# Designing a minibinder for Mini-ribonuclease 3

The target was Mini-ribonuclease 3 from Cyanobacteriota.

Target sequence: MSLLRPNIDVDKIDEISIAALAYIGDAIYELHVRLNFLTPPRSPKEYHQLVVSRVKAQSQANQLNKLIDNQFLSELELDLVRRGRNATTSTPRHINPQTYRLASGFEALIGYLYLKDPDRLVQILAQADNIL

Starting binder sequence: NTSPLTPAQRRRIDRLKREHRRRIPELGKKRGVHDPALPQFLKDALDEQFRRYAEETAAANRRAAQ

Here is the predicted structure of the unmutated complex.
């Protein structure tokens, strides 16, 4: 795992921009979702629709809100989410700005934990998947 | 003794790897992130996760064969 983090020192994770953390989290969350839907086998169309429905901003915002409402997040994690929400400077025209900011907060949280505390990330994703 | 994955499973995993690898630069552009180390880091992380998934799939195949 450490060989998979070129030029990213664990002690320097707090220097990584929120935009970079959200980028990492966006990619890691999409990977998580895609792997979850590989089994059982599905048609390419069905698979694509399931993935899109889970990774879209509204779904991410809903999962984040449930984690917050269930008091599952620490104070440090809530601070990171707030910073990710506040760092969003523009919103795609077809997405509610509040929803997009919540999704960005969720992604920043995932990116941070992927780098800093992968075991905690597994707990977060399991809880998020279990909130249905 | 060849691969523990079926050819269909291997093709599906390889397709997903290619699709997600294409997504990595798109996501970086969306976020305005230009650090070239980050796309490579994510590609390596992708490869590791697919390796783990393939191992789990092979284990499931062995259980089904018993």
């Amino acid at each position: 795992m450490s060989l998979l983090r070129p030029n990213i020192d664990v002690d320097k994770i707090d220097e990584i921009s929120i935009a970079a953390l959200a980028y990492i989290g966006d990619a890691i969350y999409e990977l998580h979702v895609r792997l979850n839907f590989l089994t059982p086998p599905r048609s390419p169309k069905e698979y694509h629709q399931l993935v899109v429905s889970r990774v879209k901003a509204q779904s991410q915002a809903n999962q984040l809100n449930k984690l917050i409402d269930n008091q599952f997040l620490s104070e440090l994690e809530l601070d990171l989410v707030r910073r990710g929400r506040n760092a969003t400077t523009s919103t795609p025209r077809h997405i509610n700005p509040q929803t997009y900011r919540l999704a960005s907060g969720f992604e920043a949280l995932i990116g941070y934990l992927y780098l800093k505390d992968p075991d905690r990330l597994v707990q977060i994703l399991a809880q998020a998947d279990n909130i249905l | 003794n060849t691969s523990p994955l079926t050819p269909a499973q291997r093709r599906r995993i390889d397709r997903l790897k290619r699709e997600h690898r294409r997504r990595i630069p798109e996501l970086g552009k969306k976020r305005g992130v230009h650090d070239p180390a980050l796309p490579q880091f994510l590609k390596d992380a992708l490869d590791e996760q697919f390796r783990r998934y393939a191992e789990e799939t092979a284990a499931a195949n062995r259980r089904a064969a018993q």

Nothing was measured in the laboratory; all structures and effects on binding are a model's predictions.

## 1. Y53H

With Y53H, predicted affinity was far lower than for the starting design. Tyr53, in the binder's second helix, had rested against target Leu35 and Leu38, and with histidine there the binder could not be placed reliably. The smaller, more polar ring was probably a poor partner for these leucines.

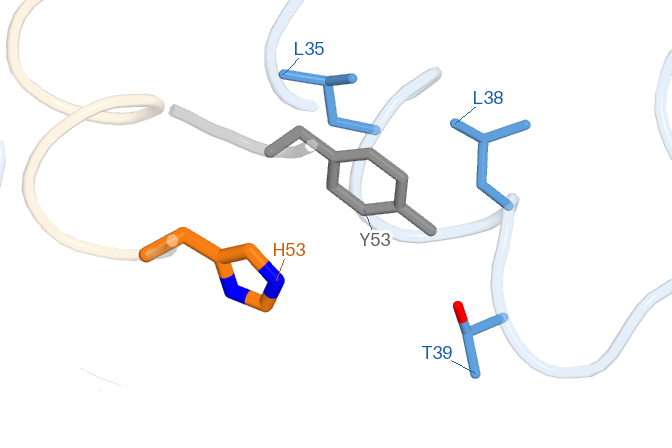
Y53H laid onto the earlier design's pose, with the old side chain gray, the new one orange, and target Leu35, Leu38 and Thr39 blue. Each close-up shows one of several predicted models, with close polar atoms joined by dashes; some don't hold up in repeat predictions, and the text doesn't count them.

## 2. R31H

The swap R31H was predicted to boost binding greatly, and this design became the current lead. In the binder's first helix, Arg31 had lain against target Ala22 and Tyr23, formed salt bridges with Asp26 and Glu107, and hydrogen-bonded to Ser104. His31 kept the Ala22 and Tyr23 contacts while packing against Asp26 and hydrogen-bonding to it. Binder Arg12 also gained contact with target Pro41.

A compact ring may fit here at less cost than a long, flexible arginine. Salt bridges require charged groups to shed water, so they can be worth less than they appear.

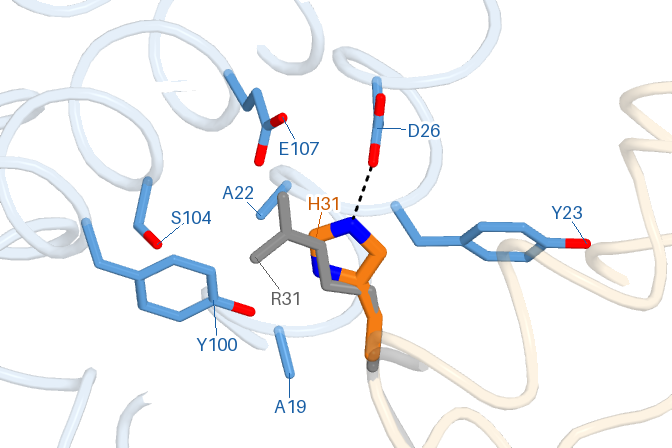
R31H beside target Ala22, Tyr23, Asp26, Ser104 and Glu107.

## 3. R12W/Q49Y

The R12W/Q49Y design scored below the current lead. In the first helix, binder Trp12 kept arginine's contact with target Leu38 but traded Pro41 for Tyr47. In the second, binder Tyr49 met target Met1 and Leu35, where glutamine had met Leu3 and Leu31. The aromatic rings thus moved the packing to other partners, and neither swap could be blamed alone.

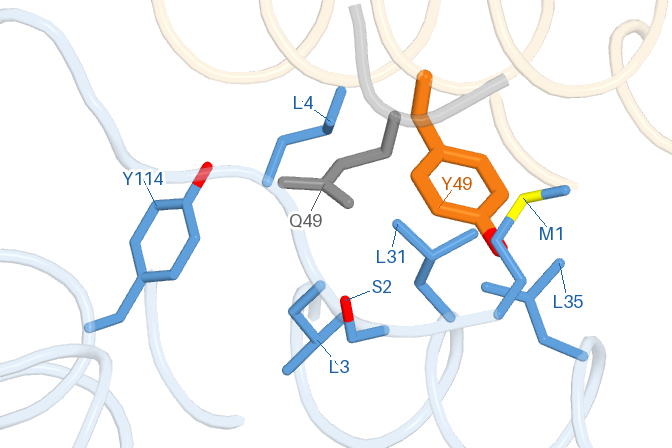
Q49Y among target Met1, Leu3, Leu31 and Leu35.

## 4. P39Q/A45I

The modelled interaction got stronger with P39Q/A45I, and both second-helix swaps were carried forward. Binder Ala45 had reached only target Tyr114, whereas Ile45 also reached Ile28. Binder Gln39 merely grazed target Tyr23, against which proline had packed. Elsewhere, binder Arg12 gained a hydrogen bond to the backbone of target Leu38, while binder His20 lost its bonds to the target backbone. Better filling of a hydrophobic patch by isoleucine is a plausible explanation, although this design did not separate the two swaps.

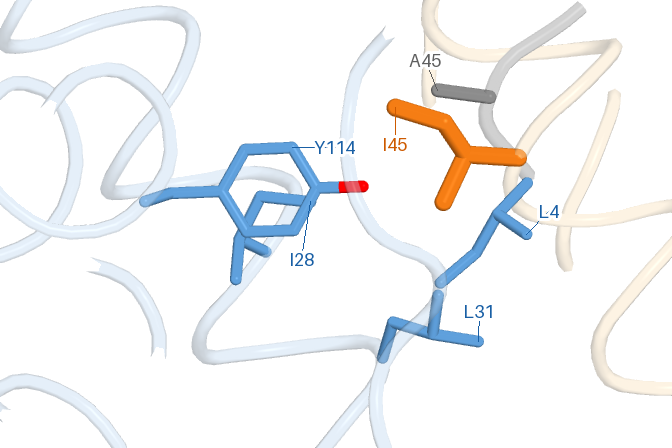
A45I with target Leu4, Ile28, Leu31 and Tyr114.

## 5. L27R/G28A

Predicted affinity was essentially unchanged by L27R/G28A, so the current lead stayed. In the first helix, binder Arg27 retained leucine's contacts with target Tyr23, Asp26 and Ala27 and added salt bridges to Asp26 and Glu30. Binder Ala28 settled against target Tyr23, which glycine had only brushed. Losses elsewhere, including binder Arg12's hydrogen bond to the target backbone, may have offset these additions.

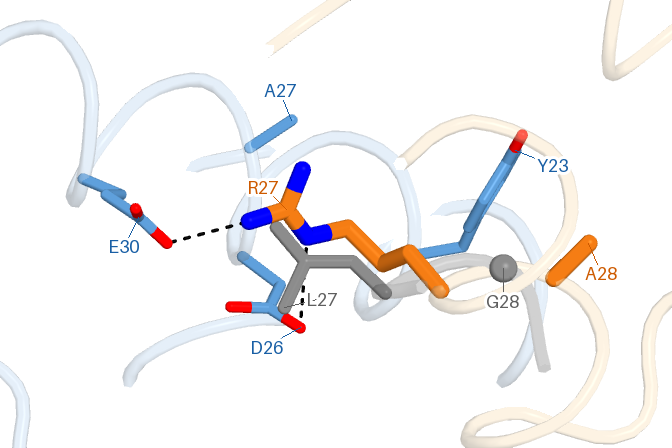
L27R/G28A facing target Tyr23, Asp26, Ala27 and Glu30.

## 6. I24M

I24M was predicted to diminish binding and was dropped. Ile24, in the binder's first helix, had made a hydrogen bond through its backbone to target Tyr23, but Met24 hardly reached that residue. A side chain can influence where its backbone sits, and the branched isoleucine may have held this stretch in place better than flexible methionine.

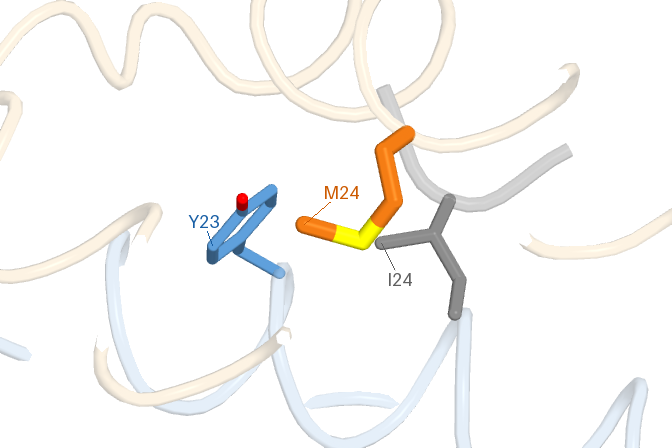
I24M next to target Tyr23.

## 7. H20M/N61R

H20M/N61R scored about level with the current lead and was not kept. In the first helix, binder Met20 preserved histidine's packing against target Leu31 and Arg34 and added Glu30. Binder position 61, late in the second helix, had no lasting target contact before or after. Methionine seemed an adequate substitute where histidine was chiefly providing packing.

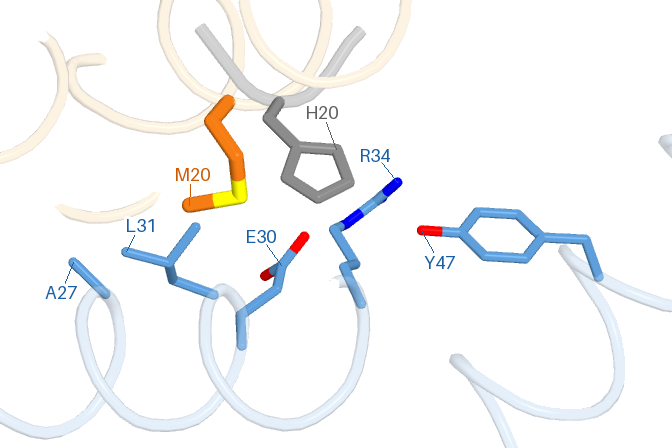
H20M near target Glu30, Leu31 and Arg34.

## 8. R12G

The modelled interaction held steady with R12G, leaving the current lead in place. Binder Arg12 had hydrogen-bonded to the backbone of target Leu38 and leaned on Pro41, while glycine only skimmed Leu38. Either those contacts contributed little, or gains elsewhere compensated, such as a restored hydrogen bond from binder His20 to the backbone of target Ala27.

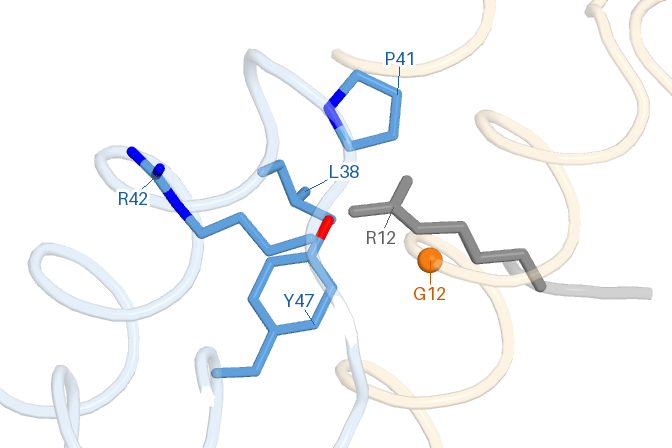
R12G beside target Leu38, Pro41, Arg42 and Tyr47.

## 9. L42R

Predicted affinity was much lower with L42R. Leu42, in the binder's second helix, had nestled against target Tyr23, Ile24 and Ala27, and the arginine variant gave no dependable bound arrangement. Burying a charge against this largely nonpolar patch was probably too costly.

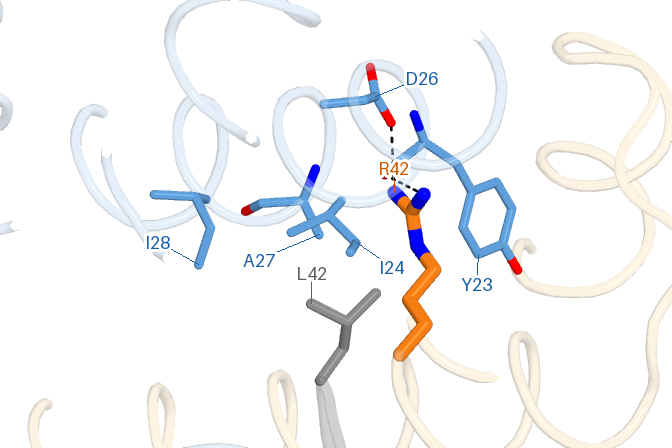
L42R with target Tyr23, Ile24, Asp26, Ala27 and Ile28.

## 10. I45V

I45V made no clear difference to predicted binding, and isoleucine was retained. Binder Val45 touched target Leu4 in place of Ile28 and Tyr114, while binder Leu42 shifted from target Ile24 to Ile28. Neighbouring hydrophobic side chains appeared able to redistribute the packing around a slightly smaller branched residue.

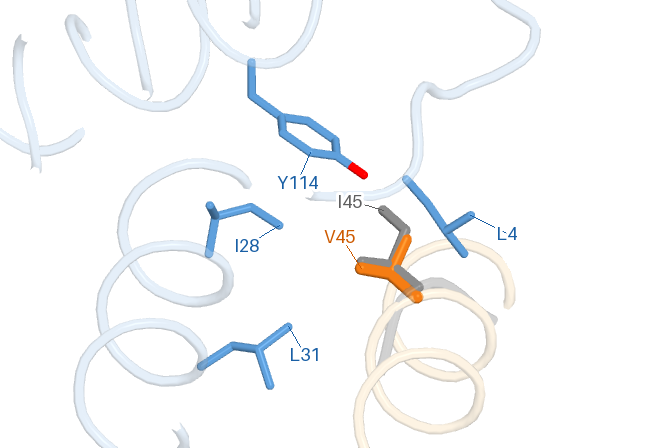
I45V among target Leu4, Ile28, Leu31 and Tyr114.

## 11. V33G

With V33G the modelled interaction got weaker. Val33, in the loop between the binder's helices, had covered target Ala19 and Tyr23, whereas glycine made no persistent contact. Lost nonpolar packing and a more flexible loop could both have contributed.

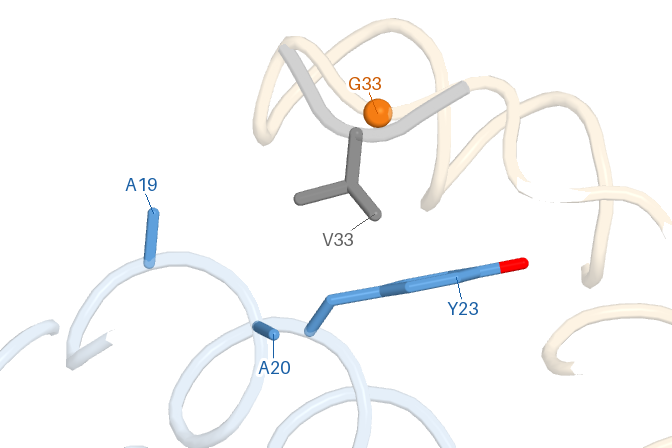
V33G near target Ala19, Ala20 and Tyr23.

## 12. E48D

The E48D design scored on a par with the current lead and was not adopted. Glu48, in the binder's second helix, had touched target Leu4, while the shorter aspartate kept the charge without holding any contact. That touch was apparently worth little.

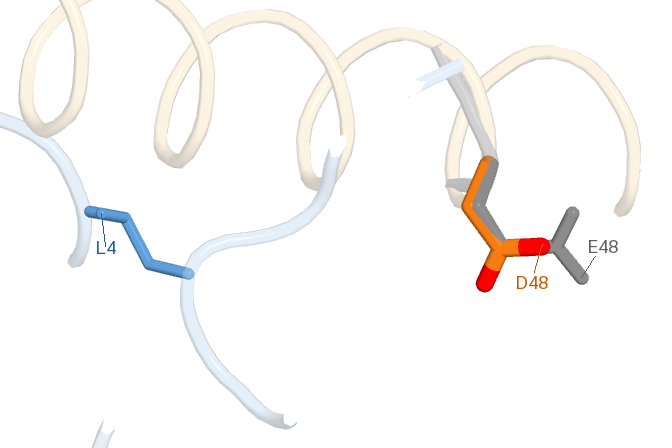
E48D beside target Leu4.

## 13. G28W

G28W was predicted to diminish binding sharply. Binder Gly28 had sat just within reach of target Tyr23, and with tryptophan the model could not settle on a trustworthy complex. Since alanine had been tolerated here alongside L27R, the likely limit was space, with room for a methyl group but not a bulky double ring.

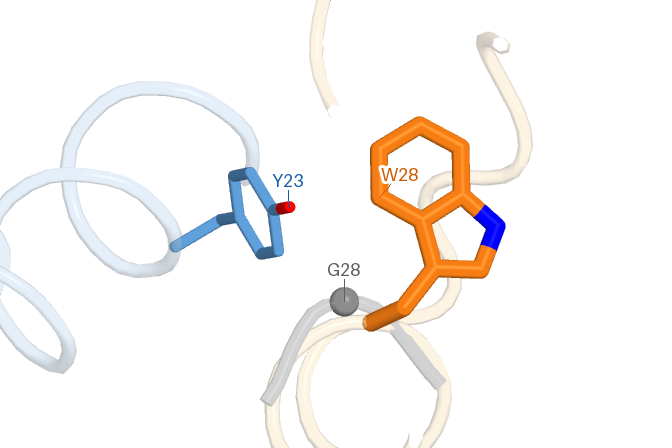
G28W next to target Tyr23.

## 14. L42K

The L42K design scored far below the current lead. Binder Leu42's seat on target Tyr23, Ile24 and Ala27 gave way to an uncertain placement of the binder. Lysine thus behaved like arginine, supporting the inference that this patch disfavors a long, positively charged side chain.

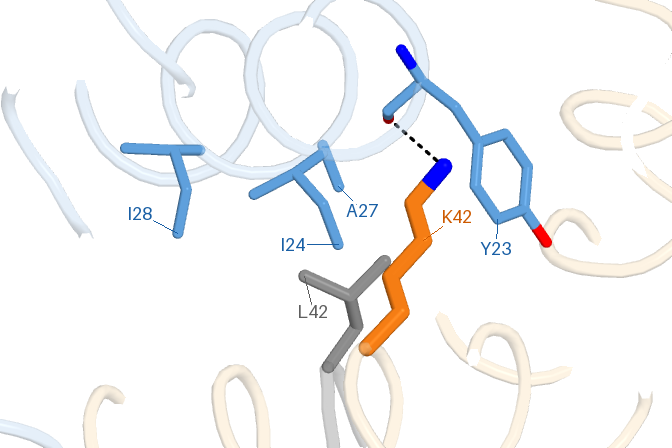
L42K with target Tyr23, Ile24, Ala27 and Ile28.

## 15. L27I/R52P

Predicted affinity stayed about the same with L27I/R52P, and neither swap was kept. Binder Ile27 reproduced leucine's contacts with target Tyr23, Asp26 and Ala27. Binder Arg52 had only brushed target Ser2, Leu3 and Leu4, and Pro52 held no contact. Proline usually disturbs a helix, and the contacts did not explain why the pair carried no net penalty.

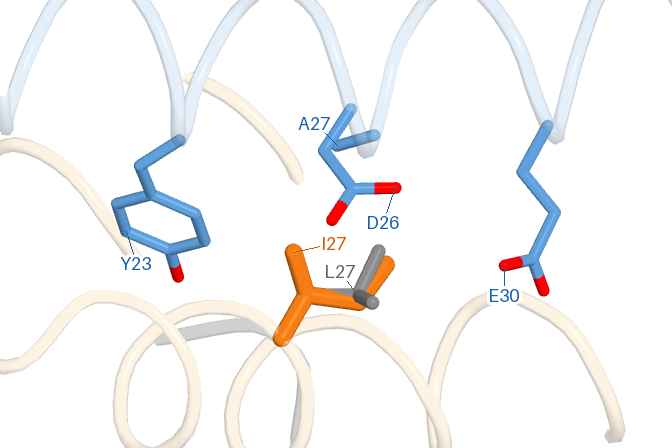
L27I facing target Tyr23, Asp26, Ala27 and Glu30.

## 16. L46A

Predicted affinity was higher with L46A, which joined the current lead. In the binder's second helix, Leu46 had made only marginal contact with target Leu31, yet the smaller alanine packed against it. Binder Leu42 also gained target Ile28, and binder Phe50 gained target Leu35. Removing bulk may have let the helix sit more snugly on the target.

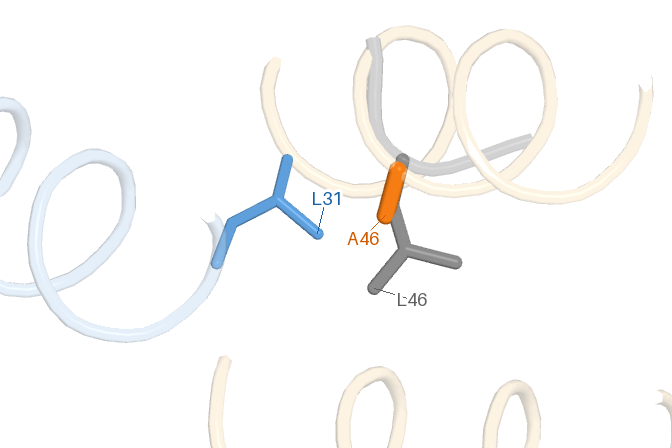
L46A beside target Leu31.

## 17. L42P

The modelled interaction got much weaker with L42P. Binder Pro42 still touched target Tyr23 and Ala27 but lost leucine's contacts with Ile24 and Ile28. Farther away, binder His20 lost its packing against target Glu30 and Arg34. Being uncharged was evidently not enough here, as proline has less reach than leucine and may also have distorted the helix.

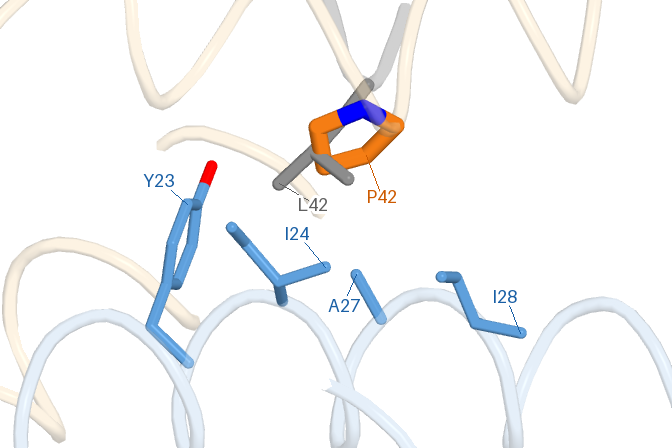
L42P among target Tyr23, Ile24, Ala27 and Ile28.

## 18. L27R

On its own, L27R scored below the current lead. Binder Arg27 again formed salt bridges with target Asp26 and Glu30, but this time it lost leucine's contact with target Ala27. The charge pairs apparently did not repay the loss of nonpolar packing. In design 5, G28A may have cushioned the swap, though that design also lacked L46A.

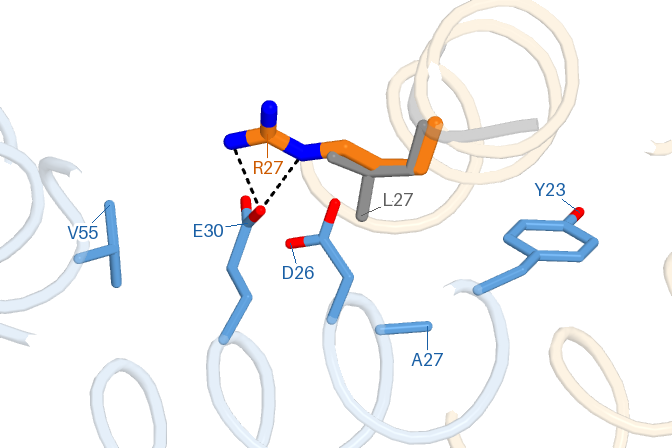
L27R near target Tyr23, Asp26, Ala27 and Glu30.

## What the target wants from a binder

The best design overall was design 16, which carried R31H/P39Q/A45I/L46A. It scored far above the start, and its interface was predicted with confidence.

Final binder sequence: NTSPLTPAQRRRIDRLKREHRRRIPELGKKHGVHDPALQQFLKDIADEQFRRYAEETAAANRRAAQ

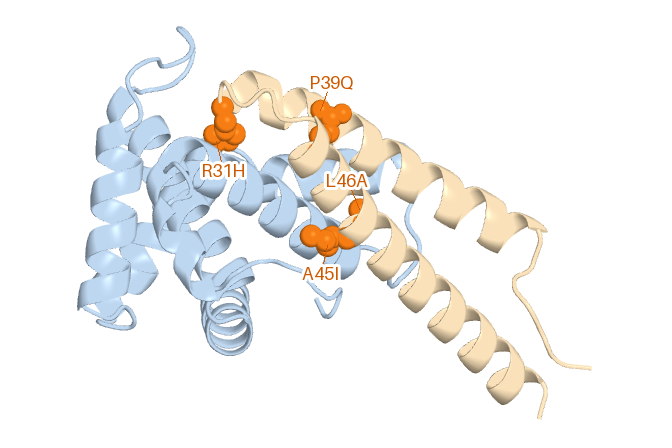
The final complex, with the target pale blue, the binder pale orange and the side chains of R31H/P39Q/A45I/L46A as orange spheres.

The predictions favor a well-fitted hydrophobic face on the binder's second helix. Binder Leu42 covered target Tyr23, Ile24, Ala27 and Ile28, and every replacement tried scored far lower. Tyrosine was strongly preferred to histidine at binder position 53, against target Leu38. Between them, position 45 accepted isoleucine or valine, and position 46 favored alanine over leucine.

Around target Tyr23 and Asp26, the predictions favor a binder with histidine over arginine at 31, isoleucine over methionine at 24, leucine or isoleucine at 27, a small residue at 28, and valine over glycine at loop position 33. Binder positions 12 and 48 tolerated shorter side chains.

The model's preferences argue against positive charge or proline at binder position 42, bulk at 28, and trading nonpolar packing for salt bridges at 27. Against this target, side chains of fitting size and shape appeared to matter more than extra charge pairs.